# An antibody Fv against HybG

The surface this Fv covers on hydrogenase-2 operon protein HybG from Fodinibacter luteus is a set of strands and loops, bordered by a helix. Nothing here is measured in a lab: the structures are predictions, and each outcome reflects how the predicted interface rates.

Target: MCLGEIAQIVTVGPGREAVARGTSRVLELSLITLDEPVRPGDWVVVHSGFALSRLEPDEAREALALREAAPGPTPDPPMKGSA

Starting design: VH: QVQLVQSGAEVKKPGASVKVSCKASGYSFKGTFIHWVRQAPGQGLEWMGYIETGGVTIEYNQKFKDRVTMTRDTSTSTVYMELSSLRSEDTAVYYCARERLENLGLDYWGQGTLVTVSS VL: DVVMTQSPLSLPVTLGQPASISCRSSQSLHLGGGLTLLHWFQQRPGQSPRRLIYKASNRDSGVPDRFSGSGSGTDFTLKISRVEAEDVGVYYCSQSVDLPATFGGGTKVEIK

Predicted structure:
């Protein structure tokens, strides 16, 4: 199975529909195959117009790096001294 | 009030690099997008790329991909655009502009930074 | 790349008269959920661009109601119902559907 496309949810419609930002374009997609709620800003794996799973930001970054062979942005270093 | 304040004008020689900063204030910085758009003298607008301020995505216009680097510093709410191997045709005003995810458009623009590349 | 074509390139108008600027995209900018990702910007002489209209027809806060946007799919129009002296500048349409983001070539509005 293909890895699918990584996208960030822009809007969530009343009919389990959503618009999301993909890597090269804005996409329409369906949330009917996703067992969990999503909100604007959430990352999802998209295949054939369906959101299959939700990703945490670190997971999305890693998945993007794997799919594109191009590195994503370097995250900020962790703040030293966080308790 | 949302503000994007850019670093000052730069004069560079061909082959050099320039790094322009864009400091954001008046809103929650992370989770937004900062785009860079340039305008050569007397010409239209040309998109260079964006950085998502939460650190997940960066996208560059293929025209600049080998020469442009965008970074951010969340502790200062600042993004940077560095353009290397400068040429005379890179002379332009460089703007940063904000995009919010919910409204997918460039709603606030910085004041612009003139970069002049001359021999 | 999505090509954005504006017309006219130059638009001399008489104060108080209407102005109309056309923008055409090489592909549809319409998406589900009522989203049409076409935006209009004004650049007054010596200033940064300012967003006027987002999502084809929504006026930004502080934009006078003499500005309106309309259109769908690939054909869009910005109208100024009665041009004022402060409306002098260059107007750009842009699309945010596909990367790279692209702008129209601009329409220079002048008072004749």
């Amino acid at each position: 199975m293909c890895l699918g496309e990584i996208a960030q949810i822009v809007t969530v419609g009343p009919g389990r529909e959503a618009v999301a930002r993909g890597t090269s374009r804005v996409l329409e997609l369906s949330l009917i195959t996703l067992d969990e709620p999503v909100r604007p800003g959430d990352w999802v794996v998209v295949h054939s117009g369906f959101a299959l799973s939700r990703l945490e930001p670190d997971e999305a970054r890693e998945a993007l790096a794997l799919r594109e062979a191009a590195p994503g942005p370097t995250p900020d270093p962790p703040m030293k001294g966080s308790a | 009030q949302v503000q994007l304040v850019q670093s000052g004008a730069e004069v560079k020689k061909p082959g050099a690099s320039v790094k322009v900063s864009c400091k954001a204030s008046g809103y929650s910085f992370k989770g937004t997008f900062i785009h860079w758009v340039r305008q050569a003298p007397g010409q239209g607008l040309e998109w260079m790329g964006y950085i998502e301020t939460g650190g997940v995505t960066i996208e560059y216009n293929q025209k600049f991909k080998d020469r442009v680097t965008m970074t951010r510093d969340t502790s200062t709410s600042t993004v940077y655009m560095e353009l290397s191997s400068l040429r005379s045709e890179d002379t332009a005003v460089y703007y940063c502009a904000r995009e919010r995810l919910e409204n997918l458009g460039l709603d606030y623009w910085g004041q612009g930074t003139l970069v002049t590349v001359s021999s | 790349d999505v090509v954005m074509t504006q017309s006219p390139l130059s638009l001399p108008v008489t104060l108080g008269q209407p102005a109309s600027i056309s923008c055409r995209s090489s592909q549809s900018l319409h998406l589900g959920g009522g989203l049409t990702l076409l935006h209009w910007f004004q650049q007054r002489p010596g200033q940064s661009p300012r967003r006027l209209i987002y999502k084809a027809s929504n006026r930004d806060s502080g934009v006078p109601d003499r500005f309106s946007g309309s259109g769908s799919g690939t054909d869009f129009t910005l109208k100024i119902s009665r041009v004022e002296a402060e409306d002098v500048g260059v107007y750009y349409c842009s699309q945010s559907v596909d990367l790279p983001a692209t702008f129209g070539g601009g329409t220079k509005v002048e008072i004749k």

Numbering is sequential along each chain, and residues without a VH or VL label belong to the target. At the start, VL lies along Val19 and the stretch from Ser24 to Glu28. VH covers Gln8, Val10 and Arg21, and reaches Trp43 and the helix carrying Arg61. Each trial is compared with the template, the best design so far.

## The strands and the Thr23 loop

The first trial changes VL glycine 33 to leucine, at a CDR-L1 position with no steady target contact. Predicted binding is stronger, and this design becomes the template. The leucine lies across Thr11, Val12, Gly13, Glu17, Ala18 and Val19, probably burying strand surface that glycine leaves uncovered. Elsewhere, VH Tyr50 and VH Leu101 now touch Arg21, and VH Glu59 meets Thr23.

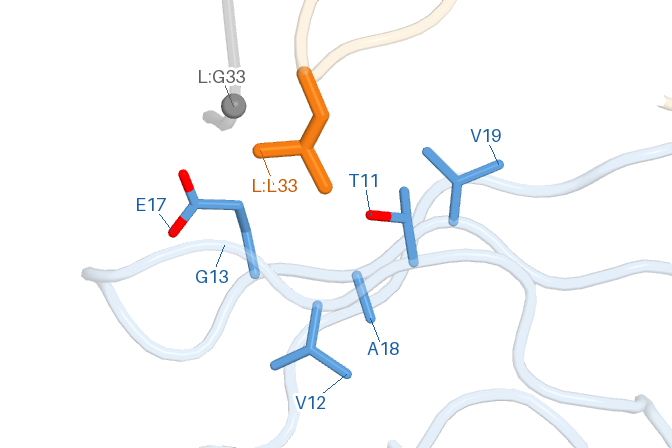
VL glycine 33 to leucine, with the old residue gray, the new one orange, and target residues Thr11 to Gly13 and Glu17 to Val19 blue. The close-ups each come from a single predicted structure, whose polar contacts are dashed; the text goes by what most predictions agree on, which may be fewer bonds.

Next comes VH glutamate 59 to tyrosine, replacing that CDR-H2 contact with Thr23. The design ranks about the same. The ring rests on Ser24 instead, apparently an even exchange.

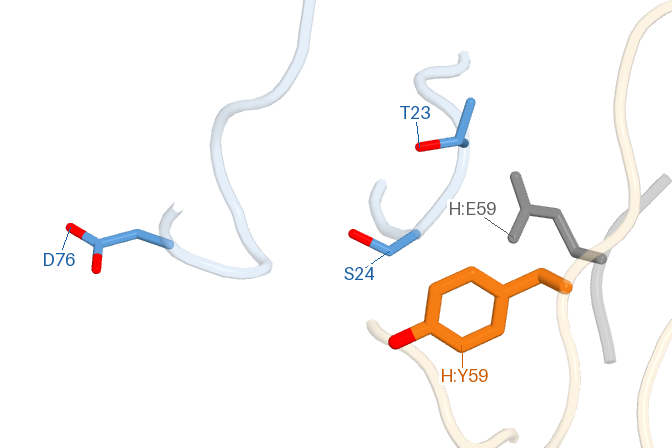
VH glutamate 59 to tyrosine, with Thr23, Ser24 and Asp76.

## The Val10 and Arg21 patch

VH histidine 35 to phenylalanine is paired with VH leucine 101 to phenylalanine. The histidine only grazes Arg21, while the CDR-H3 leucine contacts Gln8, Val10 and Arg21. Predicted affinity falls. The binder shifts, and VH Phe101 keeps Gln8 but leaves Val10 and Arg21 for Pro40 and Gly41. The ring may fit poorly there, although VH Phe35, still barely reaching Arg21, could also contribute.

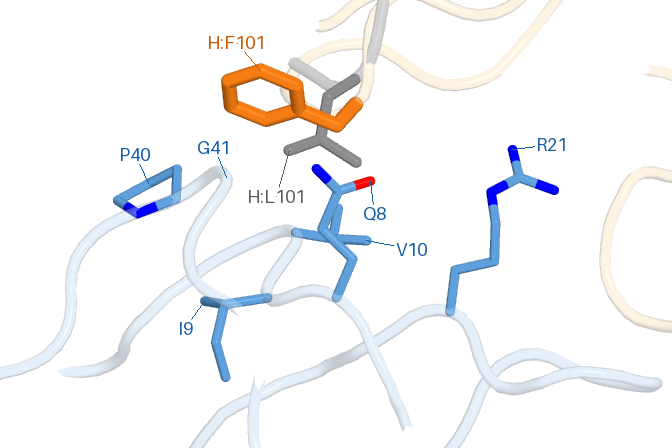
VH leucine 101 to phenylalanine, with Gln8, Val10, Arg21, Pro40 and Gly41.

Another trial combines VH phenylalanine 33 to aspartate with VH leucine 104 to arginine. The old residues rest against Arg21 and Val10, respectively. Predicted binding is essentially unchanged. VH Asp33 forms a salt bridge with Arg21 while VH Glu99 loses its own, and VH Arg104 keeps Val10 but brings positive charge near Arg21. These gains and losses may cancel.

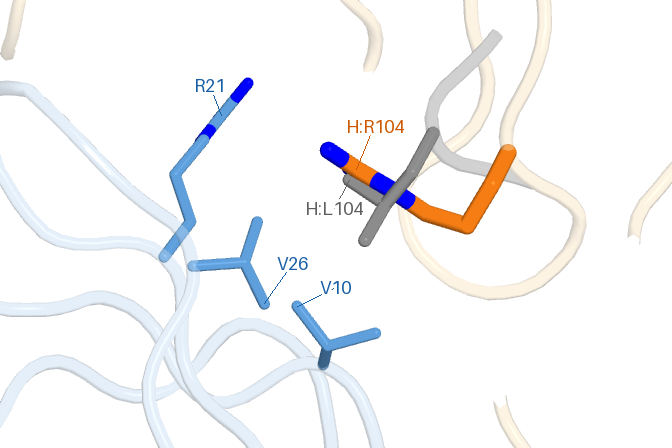
VH leucine 104 to arginine, with Val10, Arg21 and Val26.

## CDR-H2, the helix and Arg21

VH glycine 54 to glutamine alters a residue whose backbone hydrogen-bonds to Arg61 in the template. The ranking holds level. Glutamine barely reaches Arg61, so that bond seems dispensable, or is offset by new hydrogen bonds from VH Tyr50 to Arg21 and the Thr23 backbone.

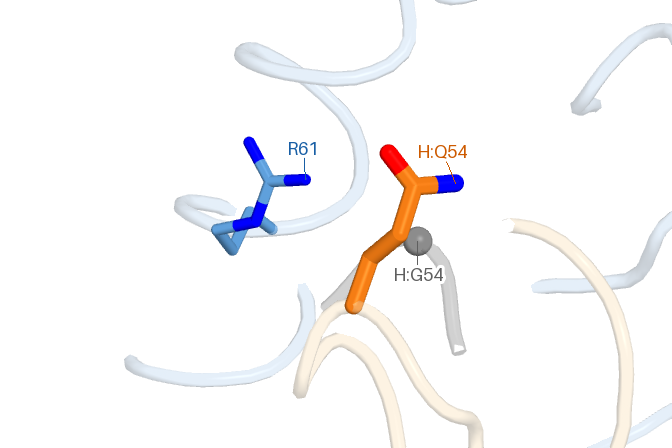
VH glycine 54 to glutamine, with Arg61.

The same position is tried as VH glycine 54 to aspartate, together with VH glutamate 99 to glutamine, which replaces the salt-bridge partner of Arg21. This design is predicted to bind far more weakly. Each new residue only brushes its arginine, the binder moves, and VH Val56 and VH Thr57 leave Trp43. Losing the charge pair is a plausible cause, but the aspartate may also matter.

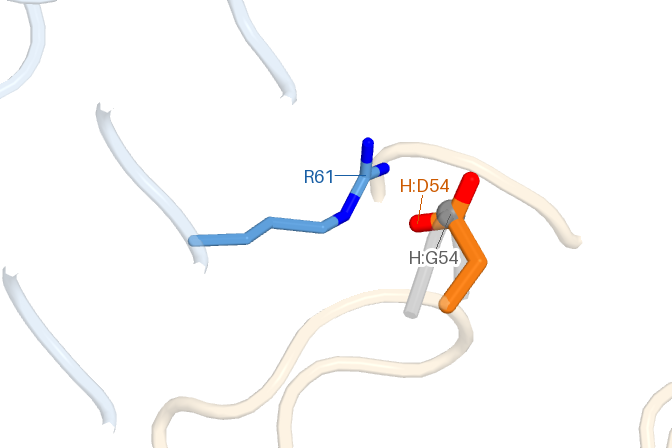
VH glycine 54 to aspartate, with Arg61.

VH isoleucine 58 to valine trims a residue with no steady target contact. Predicted affinity stays about level. The valine touches Pro73 near the target's C-terminus, a peripheral contact that seems to add little.

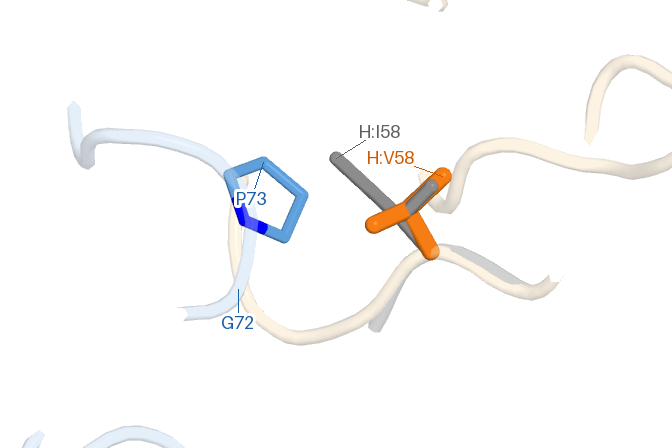
VH isoleucine 58 to valine, with Gly72 and Pro73, the old binder laid onto the new pose.

VH tyrosine 50 to glutamate comes with VH leucine 101 to glutamine. Both old residues lean on Arg21, and the leucine also covers Gln8 and Val10. The pair ranks far worse. VH Glu50 makes a salt bridge with Arg21, but the binder shifts and VH Gln101 contacts only Gln8 and Gly41. Lost hydrophobic packing may outweigh the new charge pair, though neither replacement is tested alone.

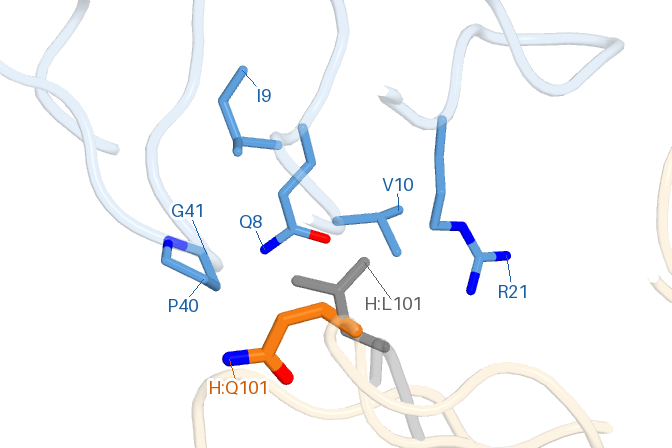
VH leucine 101 to glutamine, with Gln8, Val10, Arg21, Pro40 and Gly41.

VH glycine 54 to proline returns to the backbone contact with Arg61. Predicted binding is weaker. Proline makes no steady contact, and the shifted binder loses the packing of VH Val56 and VH Thr57 on Trp43. Since glutamine is tolerated here, proline's restricted backbone is a likelier cause than the mere presence of a side chain.

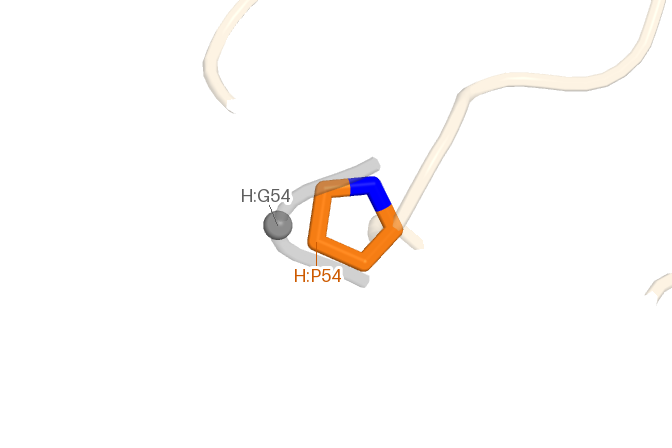
VH glycine 54 to proline, with no target residue near enough to draw.

## Around Arg21 and Ser24

VH tyrosine 50 to arginine is combined with VL leucine 99 to alanine. The tyrosine touches Arg21, and the CDR-L3 leucine holds Ser24 through packing and a backbone hydrogen bond. The design ranks worse. VL Ala99 keeps both interactions, while VH Arg50 bonds to the Thr23 backbone but sits close to Arg21. Repulsion may explain why the binder shifts and CDR-H2 leaves Trp43.

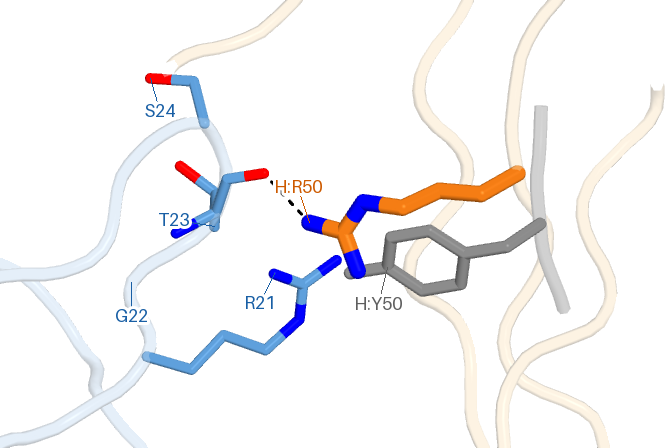
VH tyrosine 50 to arginine, with Arg21, Gly22, Thr23 and Ser24.

VH phenylalanine 33 to leucine and VH leucine 104 to valine shrink the side chains on Arg21 and Val10. There is no clear change in predicted affinity. VH Leu33 still lies against Arg21, while VH Val104 hardly reaches the target and VH Leu101 slips off Val10 and Arg21. New contacts with Trp43, Pro57 and Arg25 may compensate.

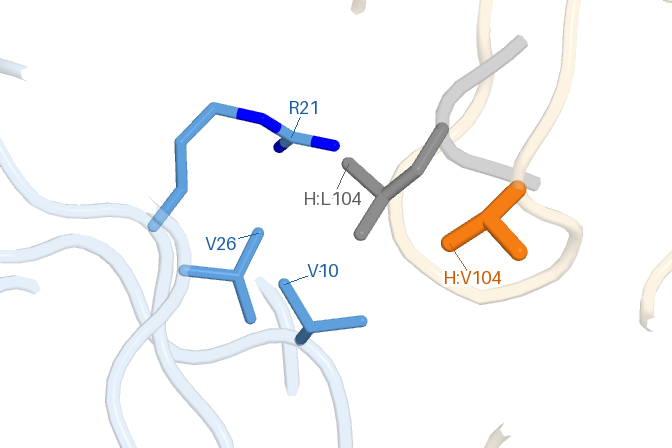
VH leucine 104 to valine, with Val10, Arg21 and Val26.

VH tyrosine 50 to arginine appears again with VH glutamate 99 to arginine, replacing both a ring and a salt bridge at Arg21. Predicted binding is far weaker. The binder's placement is too uncertain to read contacts from, but exchanging attraction for extra positive charge around Arg21 is a likely reason.

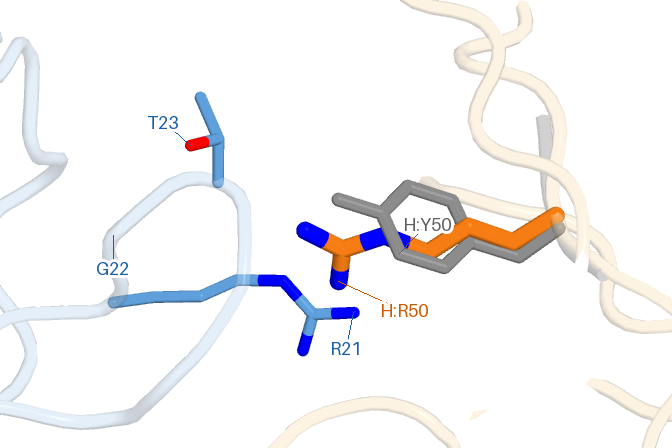
VH tyrosine 50 to arginine, with Arg21, Gly22 and Thr23, the variant laid onto the earlier design's pose.

## From Glu28 across to Trp43

VH threonine 53 to serine accompanies VL glycine 32 to isoleucine. The threonine has no steady contact, and the glycine backbone bonds to Glu28. The design ranks alongside the template. VH Ser53 stays out of contact, while VL Ile32 keeps the bond and adds packing on Glu17, Val19 and Glu28. The contacts do not explain why this brings no gain.

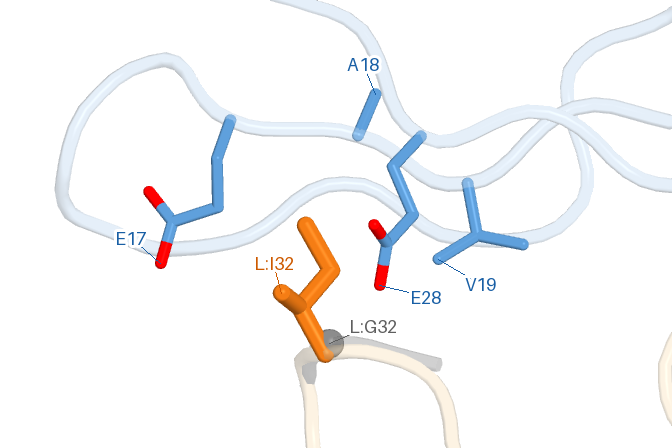
VL glycine 32 to isoleucine, with Glu17, Ala18, Val19 and Glu28.

VH tyrosine 50 to asparagine and VL leucine 99 to lysine replace residues on Arg21 and Ser24, respectively. Predicted binding is much the same. VH Asn50 scarcely touches Arg21, suggesting the ring is not essential. VL Lys99 preserves the Ser24 interactions, and its charge near Arg21 may be offset by a new salt bridge between VH Glu59 and that arginine.

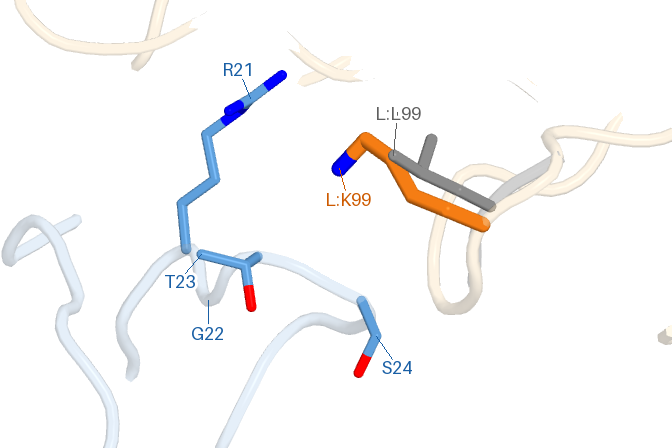
VL leucine 99 to lysine, with Arg21, Gly22, Thr23 and Ser24.

VL serine 96 to lysine changes a CDR-L3 residue that just skims Val26. The ranking barely moves. Although the binder shifts, lysine makes equally little contact, which may explain the tolerance.

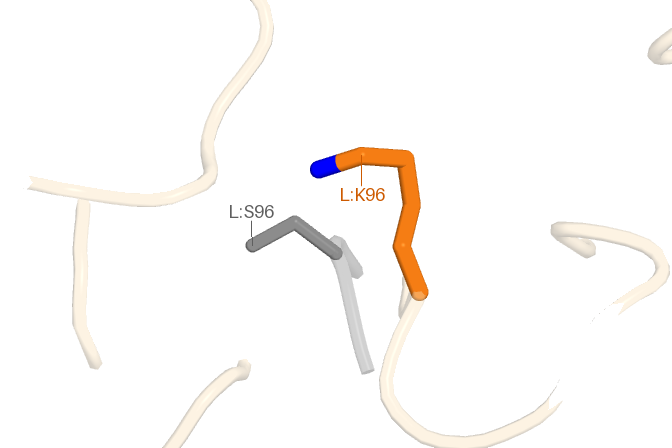
VL serine 96 to lysine, with no target residue near enough to draw.

VH valine 56 to isoleucine is paired with VL valine 97 to leucine. The VH valine sits on Trp43, Ala60 and Arg61, and the VL valine shares a backbone hydrogen bond with Val26. The design is predicted to bind more tightly and becomes the template. VH Ile56 contacts Trp43, Pro57 and Arg61. VL Leu97 keeps its bond and adds packing on Arg25 and Val26, while neighboring VL Asp98 forms a salt bridge with Arg25. Slightly larger hydrophobic side chains probably fill these sites better, but their separate shares are unknown.

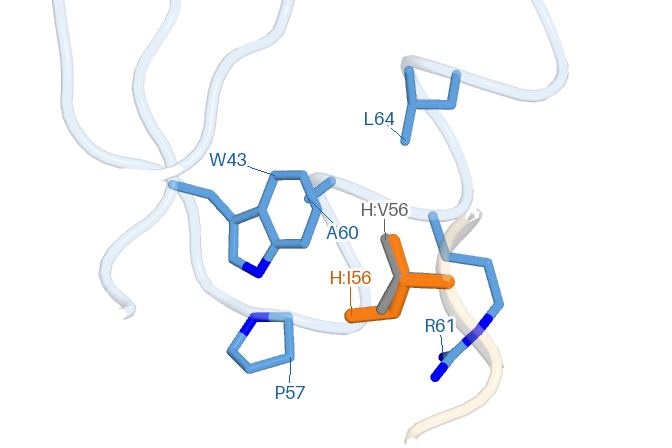
VH valine 56 to isoleucine, with Trp43, Pro57, Ala60, Arg61 and Leu64.

## What the HybG surface wants

The best design overall carries VL Leu33, VH Ile56 and VL Leu97. It ranks better than the start, and its interface is confidently predicted.

Final design: VH: QVQLVQSGAEVKKPGASVKVSCKASGYSFKGTFIHWVRQAPGQGLEWMGYIETGGITIEYNQKFKDRVTMTRDTSTSTVYMELSSLRSEDTAVYYCARERLENLGLDYWGQGTLVTVSS VL: DVVMTQSPLSLPVTLGQPASISCRSSQSLHLGLGLTLLHWFQQRPGQSPRRLIYKASNRDSGVPDRFSGSGSGTDFTLKISRVEAEDVGVYYCSQSLDLPATFGGGTKVEIK

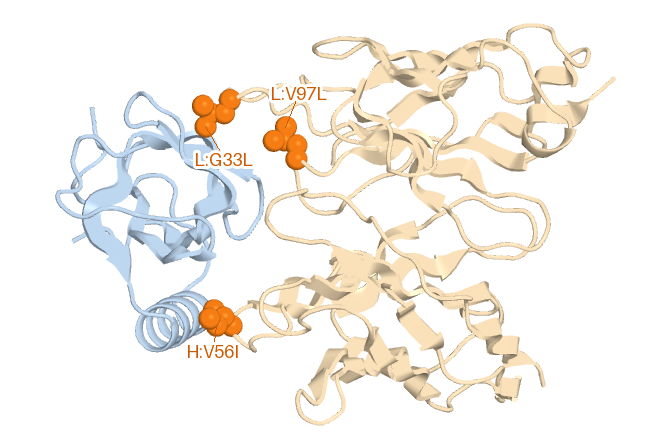
The whole final complex, with the target pale blue, the binder pale orange and side chains that differ from the start as orange spheres.

The predictions favor aliphatic cover of this surface. Leucine at VL 33, spanning the strands near Thr11 and Val19, is the only gain traced to a single replacement. Isoleucine at VH 56 against Trp43 and the helix, and leucine at VL 97 against Arg25 and Val26, are favored as a pair. Leucine also looks safest at VH 101 beside Gln8 and Val10, although the alternatives appear only in combinations.

The models also favor keeping an acidic partner for Arg21, supplied by VH Glu99. VL Asp98 pairs with Arg25, and the backbones of VL 97 and VL 99 hold Val26 and Ser24. An added salt bridge does not guarantee stronger predicted binding.

The predictions argue against proline at VH 54 and, with less certainty about individual blame, against a charged residue at VH 50, phenylalanine or glutamine at VH 101, and removing the acid at VH 99. Every variant seen to pull CDR-H2 off Trp43 ranks worse, so that contact is worth preserving.